# Reshaping a minibinder for the mitochondrial 10 kDa heat shock protein

We begin with a helical minibinder of 91 residues, resting against the strands and loops of its target, the mitochondrial 10 kDa heat shock protein.

The target sequence: MAARAFKKFLPLFDRVLVERLAAETVTKGGIMLPEKSQGKVLQATVVAIGEGARGKTGDIQPVSVKVGDKILLPEYGGTKVVLEDKDYFLFRDGDILGKYVD

The starting binder: MSRKERRERRKEFYKEAKKEILKYMDERDIQQVKNNLELYKGKSRKEKIKLLGNKWAKPFLEQYGDDVEELEAIDFMETQAKYLIEIVENQ

Modelled complex:
Amino acid sequence: MAARAFKKFLPLFDRVLVERLAAETVTKGGIMLPEKSQGKVLQATVVAIGEGARGKTGDIQPVSVKVGDKILLPEYGGTKVVLEDKDYFLFRDGDILGKYVD
Amino acid sequence: MSRKERRERRKEFYKEAKKEILKYMDERDIQQVKNNLELYKGKSRKEKIKLLGNKWAKPFLEQYGDDVEELEAIDFMETQAKYLIEIVENQ
């Protein structure tokens, strides 16, 4: 029997775990959009972060984002990770296109 | 939870973590393990496992501490360190 009590995920090294924002399912007028017409959402919220990439001399390059940041993802790439029946995605910090600031 | 039950739970957790790590690691990750091991050059394998486990437990607790006890986080991170070292040694 596999133990499933521990479903937390710490991204390794320069990886970042993100949750894509929900696609819009209803128009301004209240009309429900079909699921197929909802494009791939490239905005995401950072859920967990790795410590960053360590160089051969021991120096650390921390990831560029922090938990809670809203970010823009590339159209391709990333690895889907399912945790507690919810979809998350794993990206390397260097592949993130940007973060939204207030 | 008894000491025996904790030990058995850690064994099962290690097996599951190994499966997940294998799915996602690439050459850059292997190099990252090597770079992190270099921090403790000269230490024994057992010492490196404990040092890395302790080092990684801190950010793990910071991100998940409401759901994870300190001893569990340390056990998990030491187990993960042990597995990562094994992967690098088998290269």

On one side, the binder's D26 and D29 pair with target R92, and D29 also with target R15, while helix 2 runs past target F13 and R54. On the other, binder F60 and Y64 in helix 3 cover the target loop from K8 to L10. Every structure and every effect of a mutation here comes from computation, and none from measurement.

## Round 1: M25Y

M25Y is predicted to be helpful. In the loop after helix 1, the methionine has no lasting partner, and the tyrosine only grazes the target around L12 and R15. Nearby, binder Y24 gains target F9, and binder W56 trades a hydrogen bond with target E51 for packing against L12. The benefit may therefore be indirect. This variant becomes the running best.

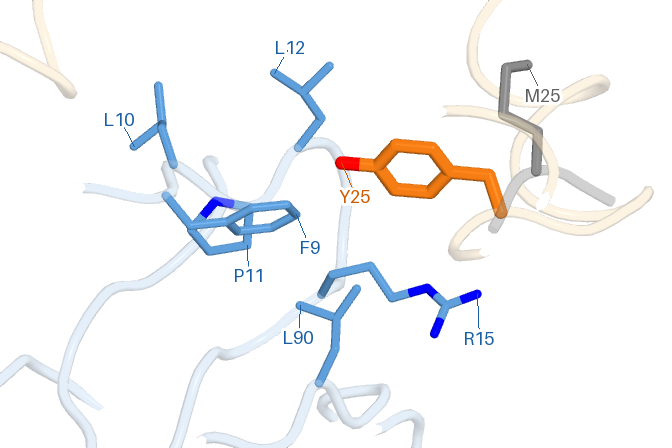
M25Y near target F9, L12 and R15, with the old side chain gray, the new one orange and target residues blue. Only one of the repeated predictions is pictured each time, with dashes for its possible hydrogen bonds; only those that persist from model to model count as bonds in the text.

## Round 2: N36D/L39A

The pair N36D/L39A is predicted to be harmful. Both helix 2 positions face target R54. Aspartate turns a hydrogen bond into a salt bridge but brings negative charge near target E51, while alanine gives up the leucine's packing. Either cost could matter, and we keep neither mutation.

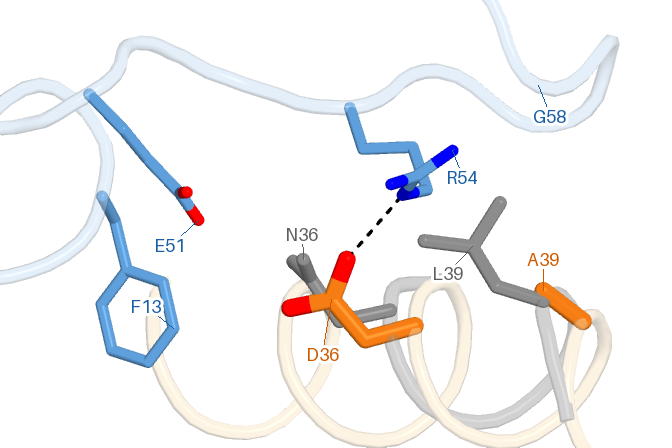
N36D/L39A beside target F13, E51 and R54.

## Round 3: P59M/F60M

In helix 3, P59M/F60M is predicted to be helpful. Where proline only brushes target L10, binder M59 lies against target L10, G50 and E51. Binder M60 keeps target K8 and L10 and exchanges F6 for F9. Flexible nonpolar chains plausibly follow these loops more closely, though we cannot divide the credit. Both join the running best.

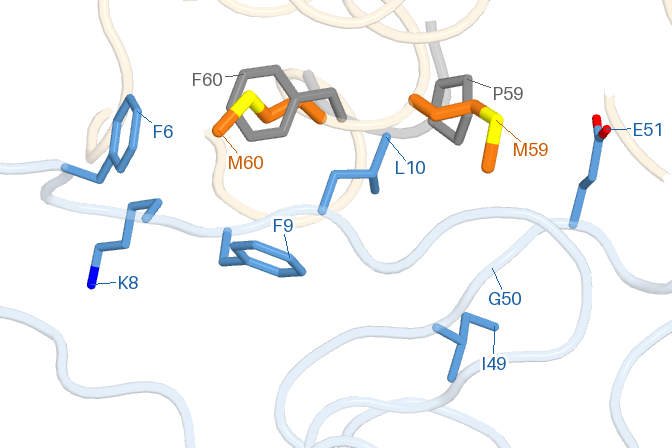
P59M/F60M with target F6, K8, F9, L10, G50 and E51.

## Round 4: N35F/Y64T

N35F/Y64T is predicted to be harmful and is set aside. In helix 2, phenylalanine still covers target R54 through K56 but cannot make asparagine's hydrogen bond to the R54 backbone. In helix 3, threonine touches target F6, giving up tyrosine's packing on target K8, F9 and A48 and its bond to the F9 backbone. Losing these backbone anchors is a likely cost.

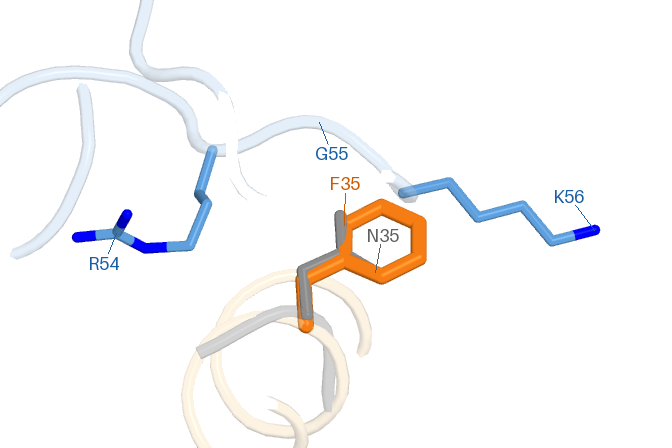
N35F against target R54, G55 and K56.

## Round 5: D26S

On its own, D26S is predicted to be harmful. This loop aspartate forms salt bridges with target R15 and R92, whereas serine offers only a hydrogen bond to R92. Negative charge seems to suit this spot between arginines, so the aspartate stays.

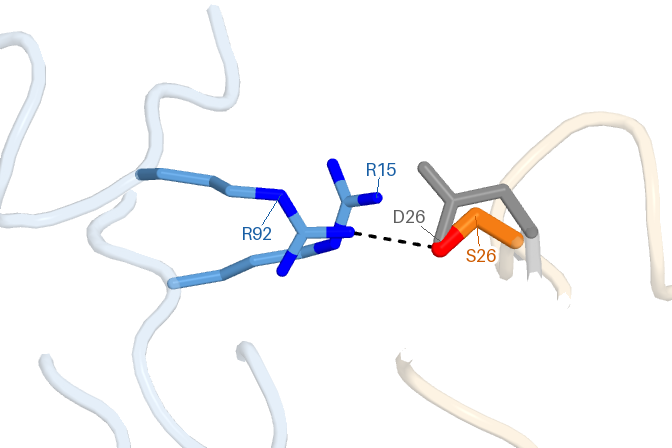
D26S next to target R15 and R92.

## Round 6: M59V/M60W

Changing the helix 3 methionines through M59V/M60W is predicted to be harmful. The shorter valine holds target L10 but no longer reaches G50 or E51, and tryptophan holds target K8 and L10 but loses F9. Reach and flexibility may both count, and the running best keeps its methionines.

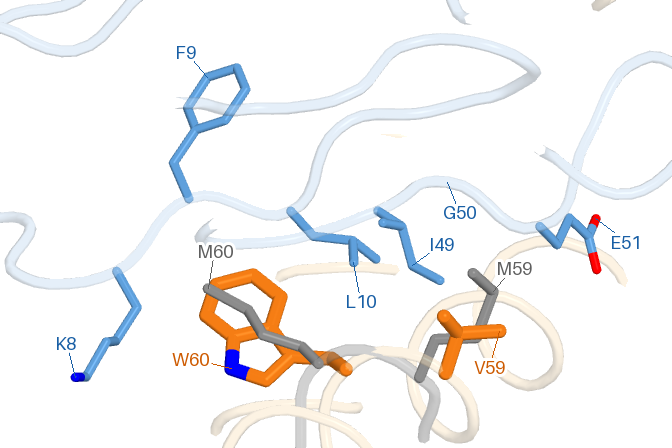
M59V/M60W among target K8, F9, L10, G50 and E51.

## Round 7: Y24R/Y25H

Y24R/Y25H is predicted to be harmful. At the end of helix 1, binder Y24 sits against target F9, T79, V81 and L90, with a backbone hydrogen bond to target R15. Arginine retains only F9, and the neighboring histidine loses target L12. These largely nonpolar surfaces probably suit the tyrosines better, and we retain both.

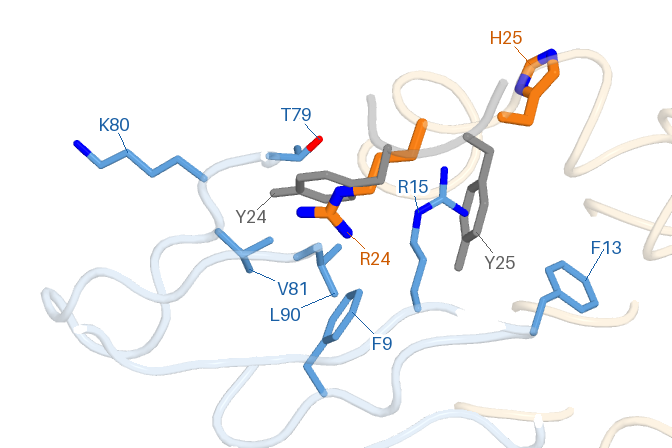
Y24R/Y25H with target F9, R15, T79, V81 and L90.

## Round 8: Y24L/R28W

Y24L/R28W is predicted to be harmless, but brings no gain and is not adopted. Leucine keeps target F9 and the backbone bond to target R15 while losing the rest of tyrosine's patch. In helix 2, tryptophan leans on target R92 without arginine's like charge. Each may be tolerated, or one may offset the other.

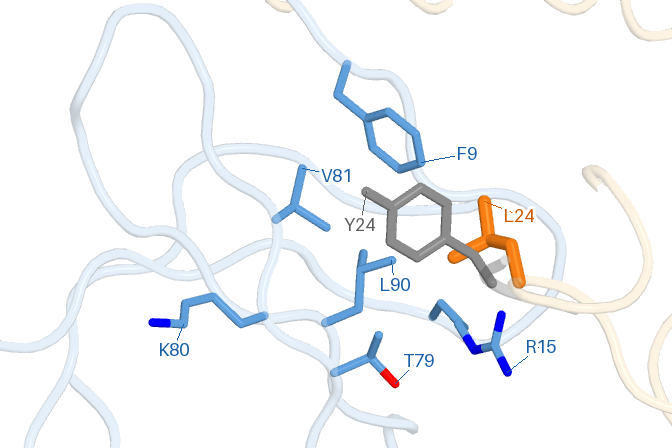
Y24L facing target F9, R15, T79, V81 and L90.

## Round 9: M60W

Taken alone, M60W is predicted to be harmful, so methionine remains. Tryptophan touches target K8 and L10, but both this position and binder Y24 lose target F9. We can infer that the bulky, rigid ring fits this loop less well, even with binder M59 intact.

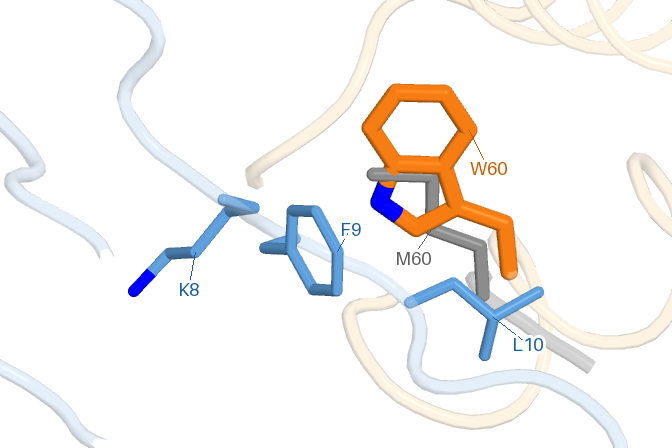
M60W beside target K8, F9 and L10.

## Round 10: Q31K/N36F

Q31K/N36F, in helix 2, is predicted to be very harmful and is dropped. Beforehand, binder Q31 grazes target K56 and binder N36 hydrogen-bonds to target R54. The variant cannot be placed reliably, so there are no new contacts to read. Added positive charge near that lysine and the loss of a polar partner for that arginine are only possible causes.

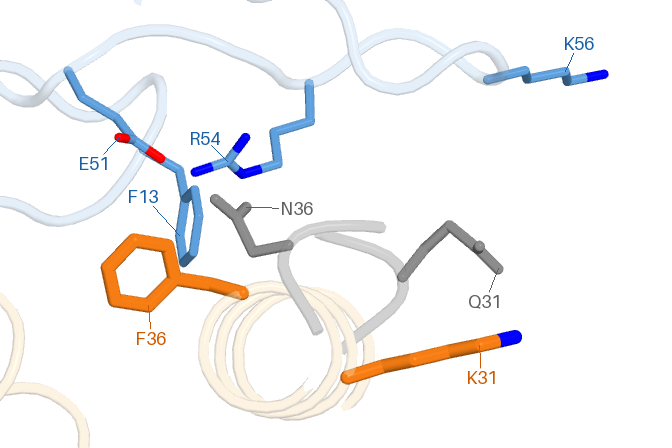
Q31K/N36F with target F13, E51, R54 and K56.

## Round 11: Q31E/Q32Y

The mutations Q31E/Q32Y are predicted to be harmless, leaving the running best unchanged. Glutamate, like glutamine, only skims target K56. Tyrosine keeps target F13 and A53 and adds D14, but surrenders the packing and backbone hydrogen bond at target R54. It looks like an even trade.

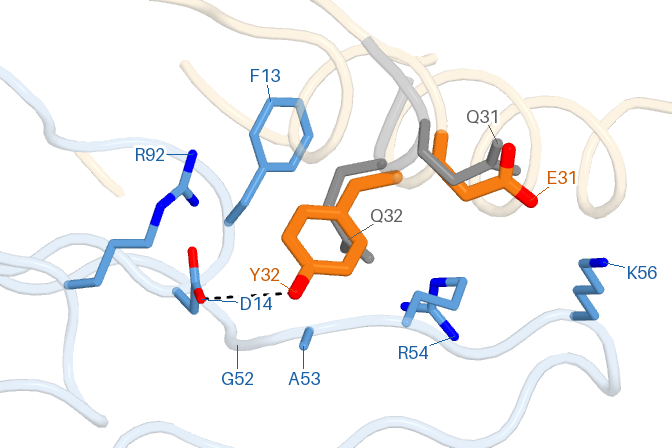
Q31E/Q32Y near target F13, D14, A53, R54 and K56.

## Round 12: D29M/L39W

D29M/L39W is predicted to be severely harmful, and we discard it. Methionine removes the charge that pairs with target R15 and R92, and tryptophan adds bulk where leucine meets target R54. No dependable arrangement emerges, so contacts cannot tell us which helix 2 change is responsible.

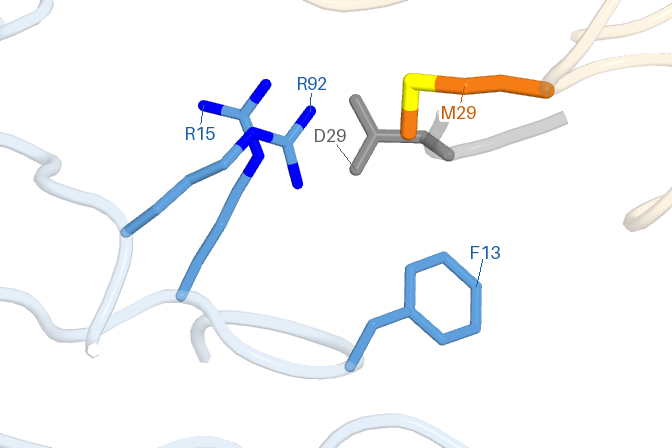
D29M laid onto the earlier design's pose, with target F13, R15 and R92.

## Round 13: A17M/N36E

A17M/N36E is predicted to be harmless, with no advantage to carry forward. In helix 1, methionine reaches target F6 where alanine has no steady contact. Glutamate replaces the hydrogen bond to target R54 with a salt bridge, although it sits near target E51. An acid at binder position 36 can evidently be accommodated, at least in this pairing.

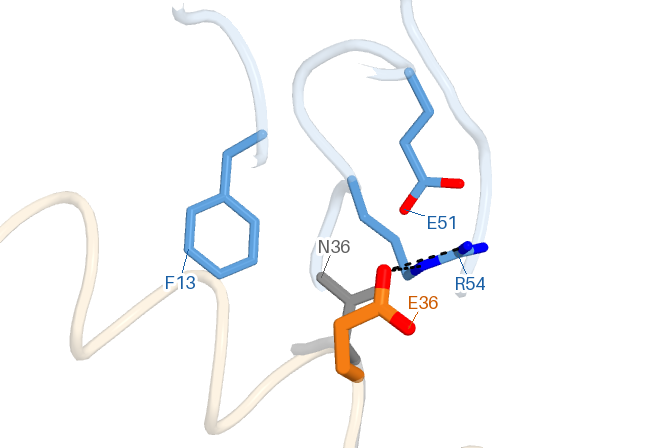
N36E alongside target F13, E51 and R54.

## Round 14: F13Q

In the binder's helix 1, F13Q is predicted to be harmless. Phenylalanine rests on target F6, while glutamine finds no regular partner. That contact seems dispensable, perhaps because binder F76 also covers the same ring. The running best stays as it is.

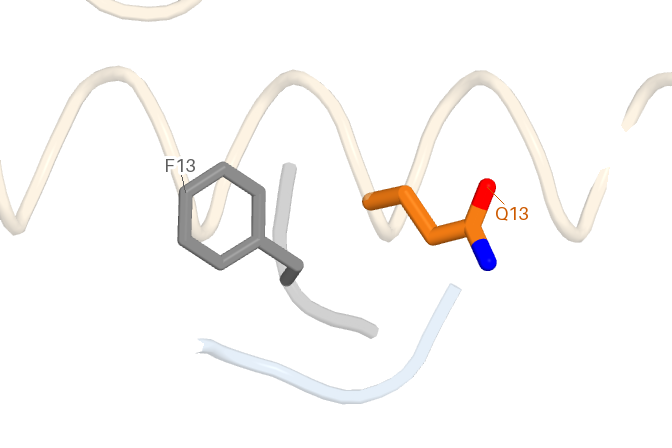
F13Q, with the old binder laid onto the new pose and no target residue close enough to draw.

## Round 15: D29L/K55R

Together, D29L/K55R are predicted to be harmless, and are not kept. Leucine preserves packing on target F13 but forfeits the salt bridges to target R15 and R92. In helix 3, arginine pairs with target E51 just as lysine does. The contacts do not explain why so little changes, but charge at binder position 29 is apparently not essential here.

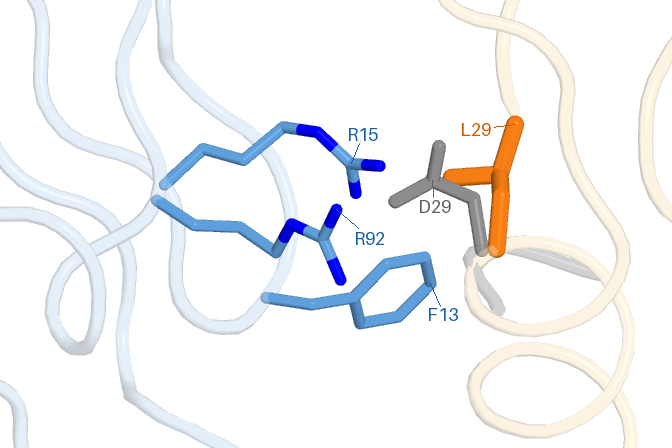
D29L with target F13, R15 and R92.

## Round 16: E16L/W56Y

E16L/W56Y is predicted to be helpful. In helix 1, an unengaged glutamate becomes a leucine against target F6. In helix 3, the smaller tyrosine keeps target L12 and releases target F13. Meanwhile, binder E20 meets target F9, and binder Y25 gains packing on target R15 and a hydrogen bond to the target's L12 backbone. Extra nonpolar cover and a closer fit could each contribute. Both mutations enter the running best.

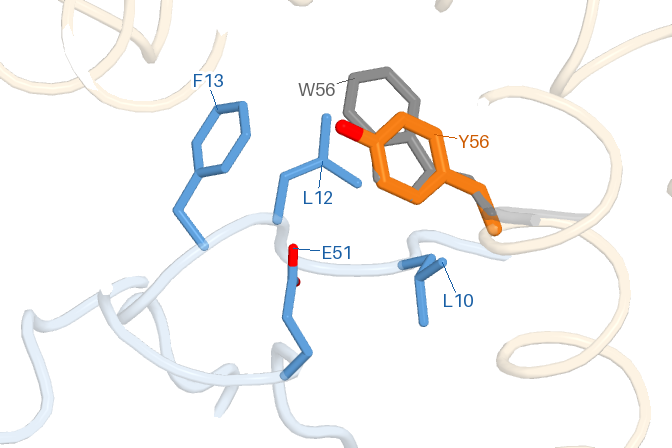
W56Y near target L10, L12, F13 and E51.

## Round 17: D29G/F76L

D29G/F76L is predicted to be very harmful and is rejected. Glycine removes the salt bridges to target R15 and R92 and may loosen helix 2, while helix 4 loses a ring that covers target F6. The binder sits differently altogether, with G29 grazing target P34 and L76 against target G30. We cannot blame either mutation alone.

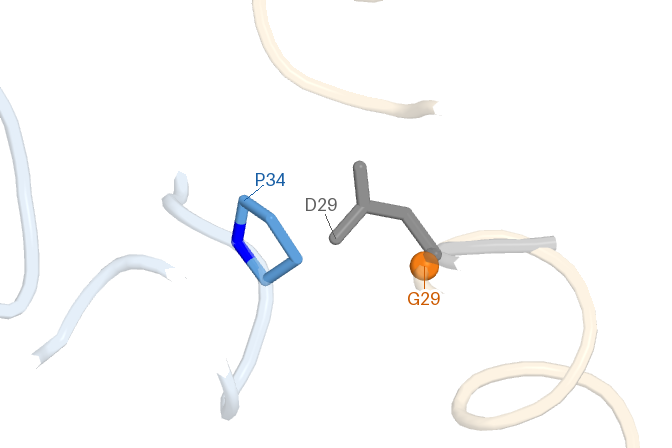
D29G near target P34, with the old binder laid onto the new pose.

## Round 18: Y24Q/V68E

The combination Y24Q/V68E is predicted to be harmful. Glutamine keeps target T79 and the backbone bond to target R15 but loses F9, V81 and L90. In the loop after helix 3, glutamate abandons valine's contacts with target F6 and K8. Both strip away nonpolar packing, a plausible cause, and neither is kept.

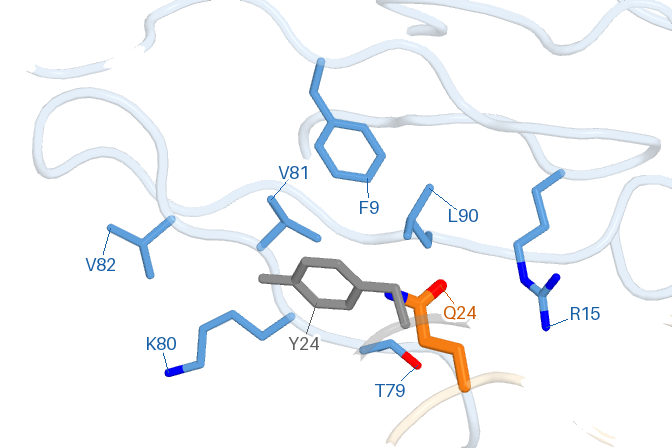
Y24Q facing target F9, R15, T79, V81 and L90.

## The overall best: E16L/M25Y/W56Y/P59M/F60M

The best design combines rounds 1, 3 and 16. It is predicted to be far better than the start, and its interface is modelled with confidence.

Its sequence: MSRKERRERRKEFYKLAKKEILKYYDERDIQQVKNNLELYKGKSRKEKIKLLGNKYAKMMLEQYGDDVEELEAIDFMETQAKYLIEIVENQ

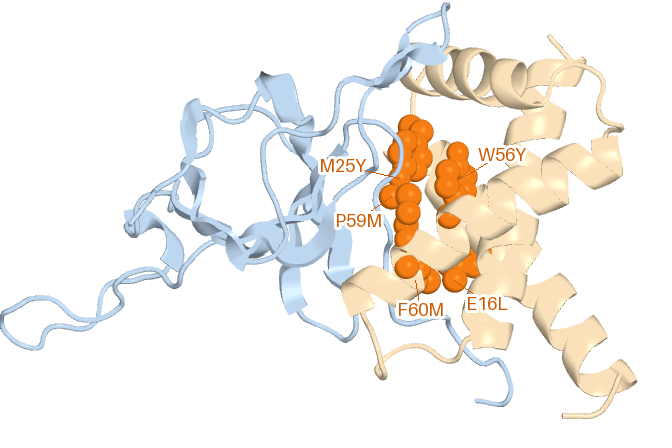
The final complex, with the target pale blue, the binder pale orange and side chains that differ from the start as orange spheres.

So what does this target want? The predictions favor nonpolar cover along its loop from F6 to F13, supplied by binder residues including L16, Y25, Y56, M59, M60, Y64, V68 and F76. Flexible methionines are favored at binder positions 59 and 60, and tryptophan at 60 is best avoided. Binder position 24 does best with a hydrophobic side chain: tyrosine serves and leucine is tolerated, while arginine and glutamine appear only in harmful pairs.

Around that surface, the predictions favor an acid at binder position 26 for target R92. Less directly, they support keeping the hydrogen bonds from binder N35 and Y64 to the target backbone, and meeting target R54 with asparagine or glutamate at binder position 36 and leucine at 39. Binder position 29 can carry aspartate or, alongside K55R, leucine. The combinations the predictions disfavor most are Q31K/N36F, D29M/L39W and D29G/F76L, each of which alters helix 2 where it faces the target's arginines.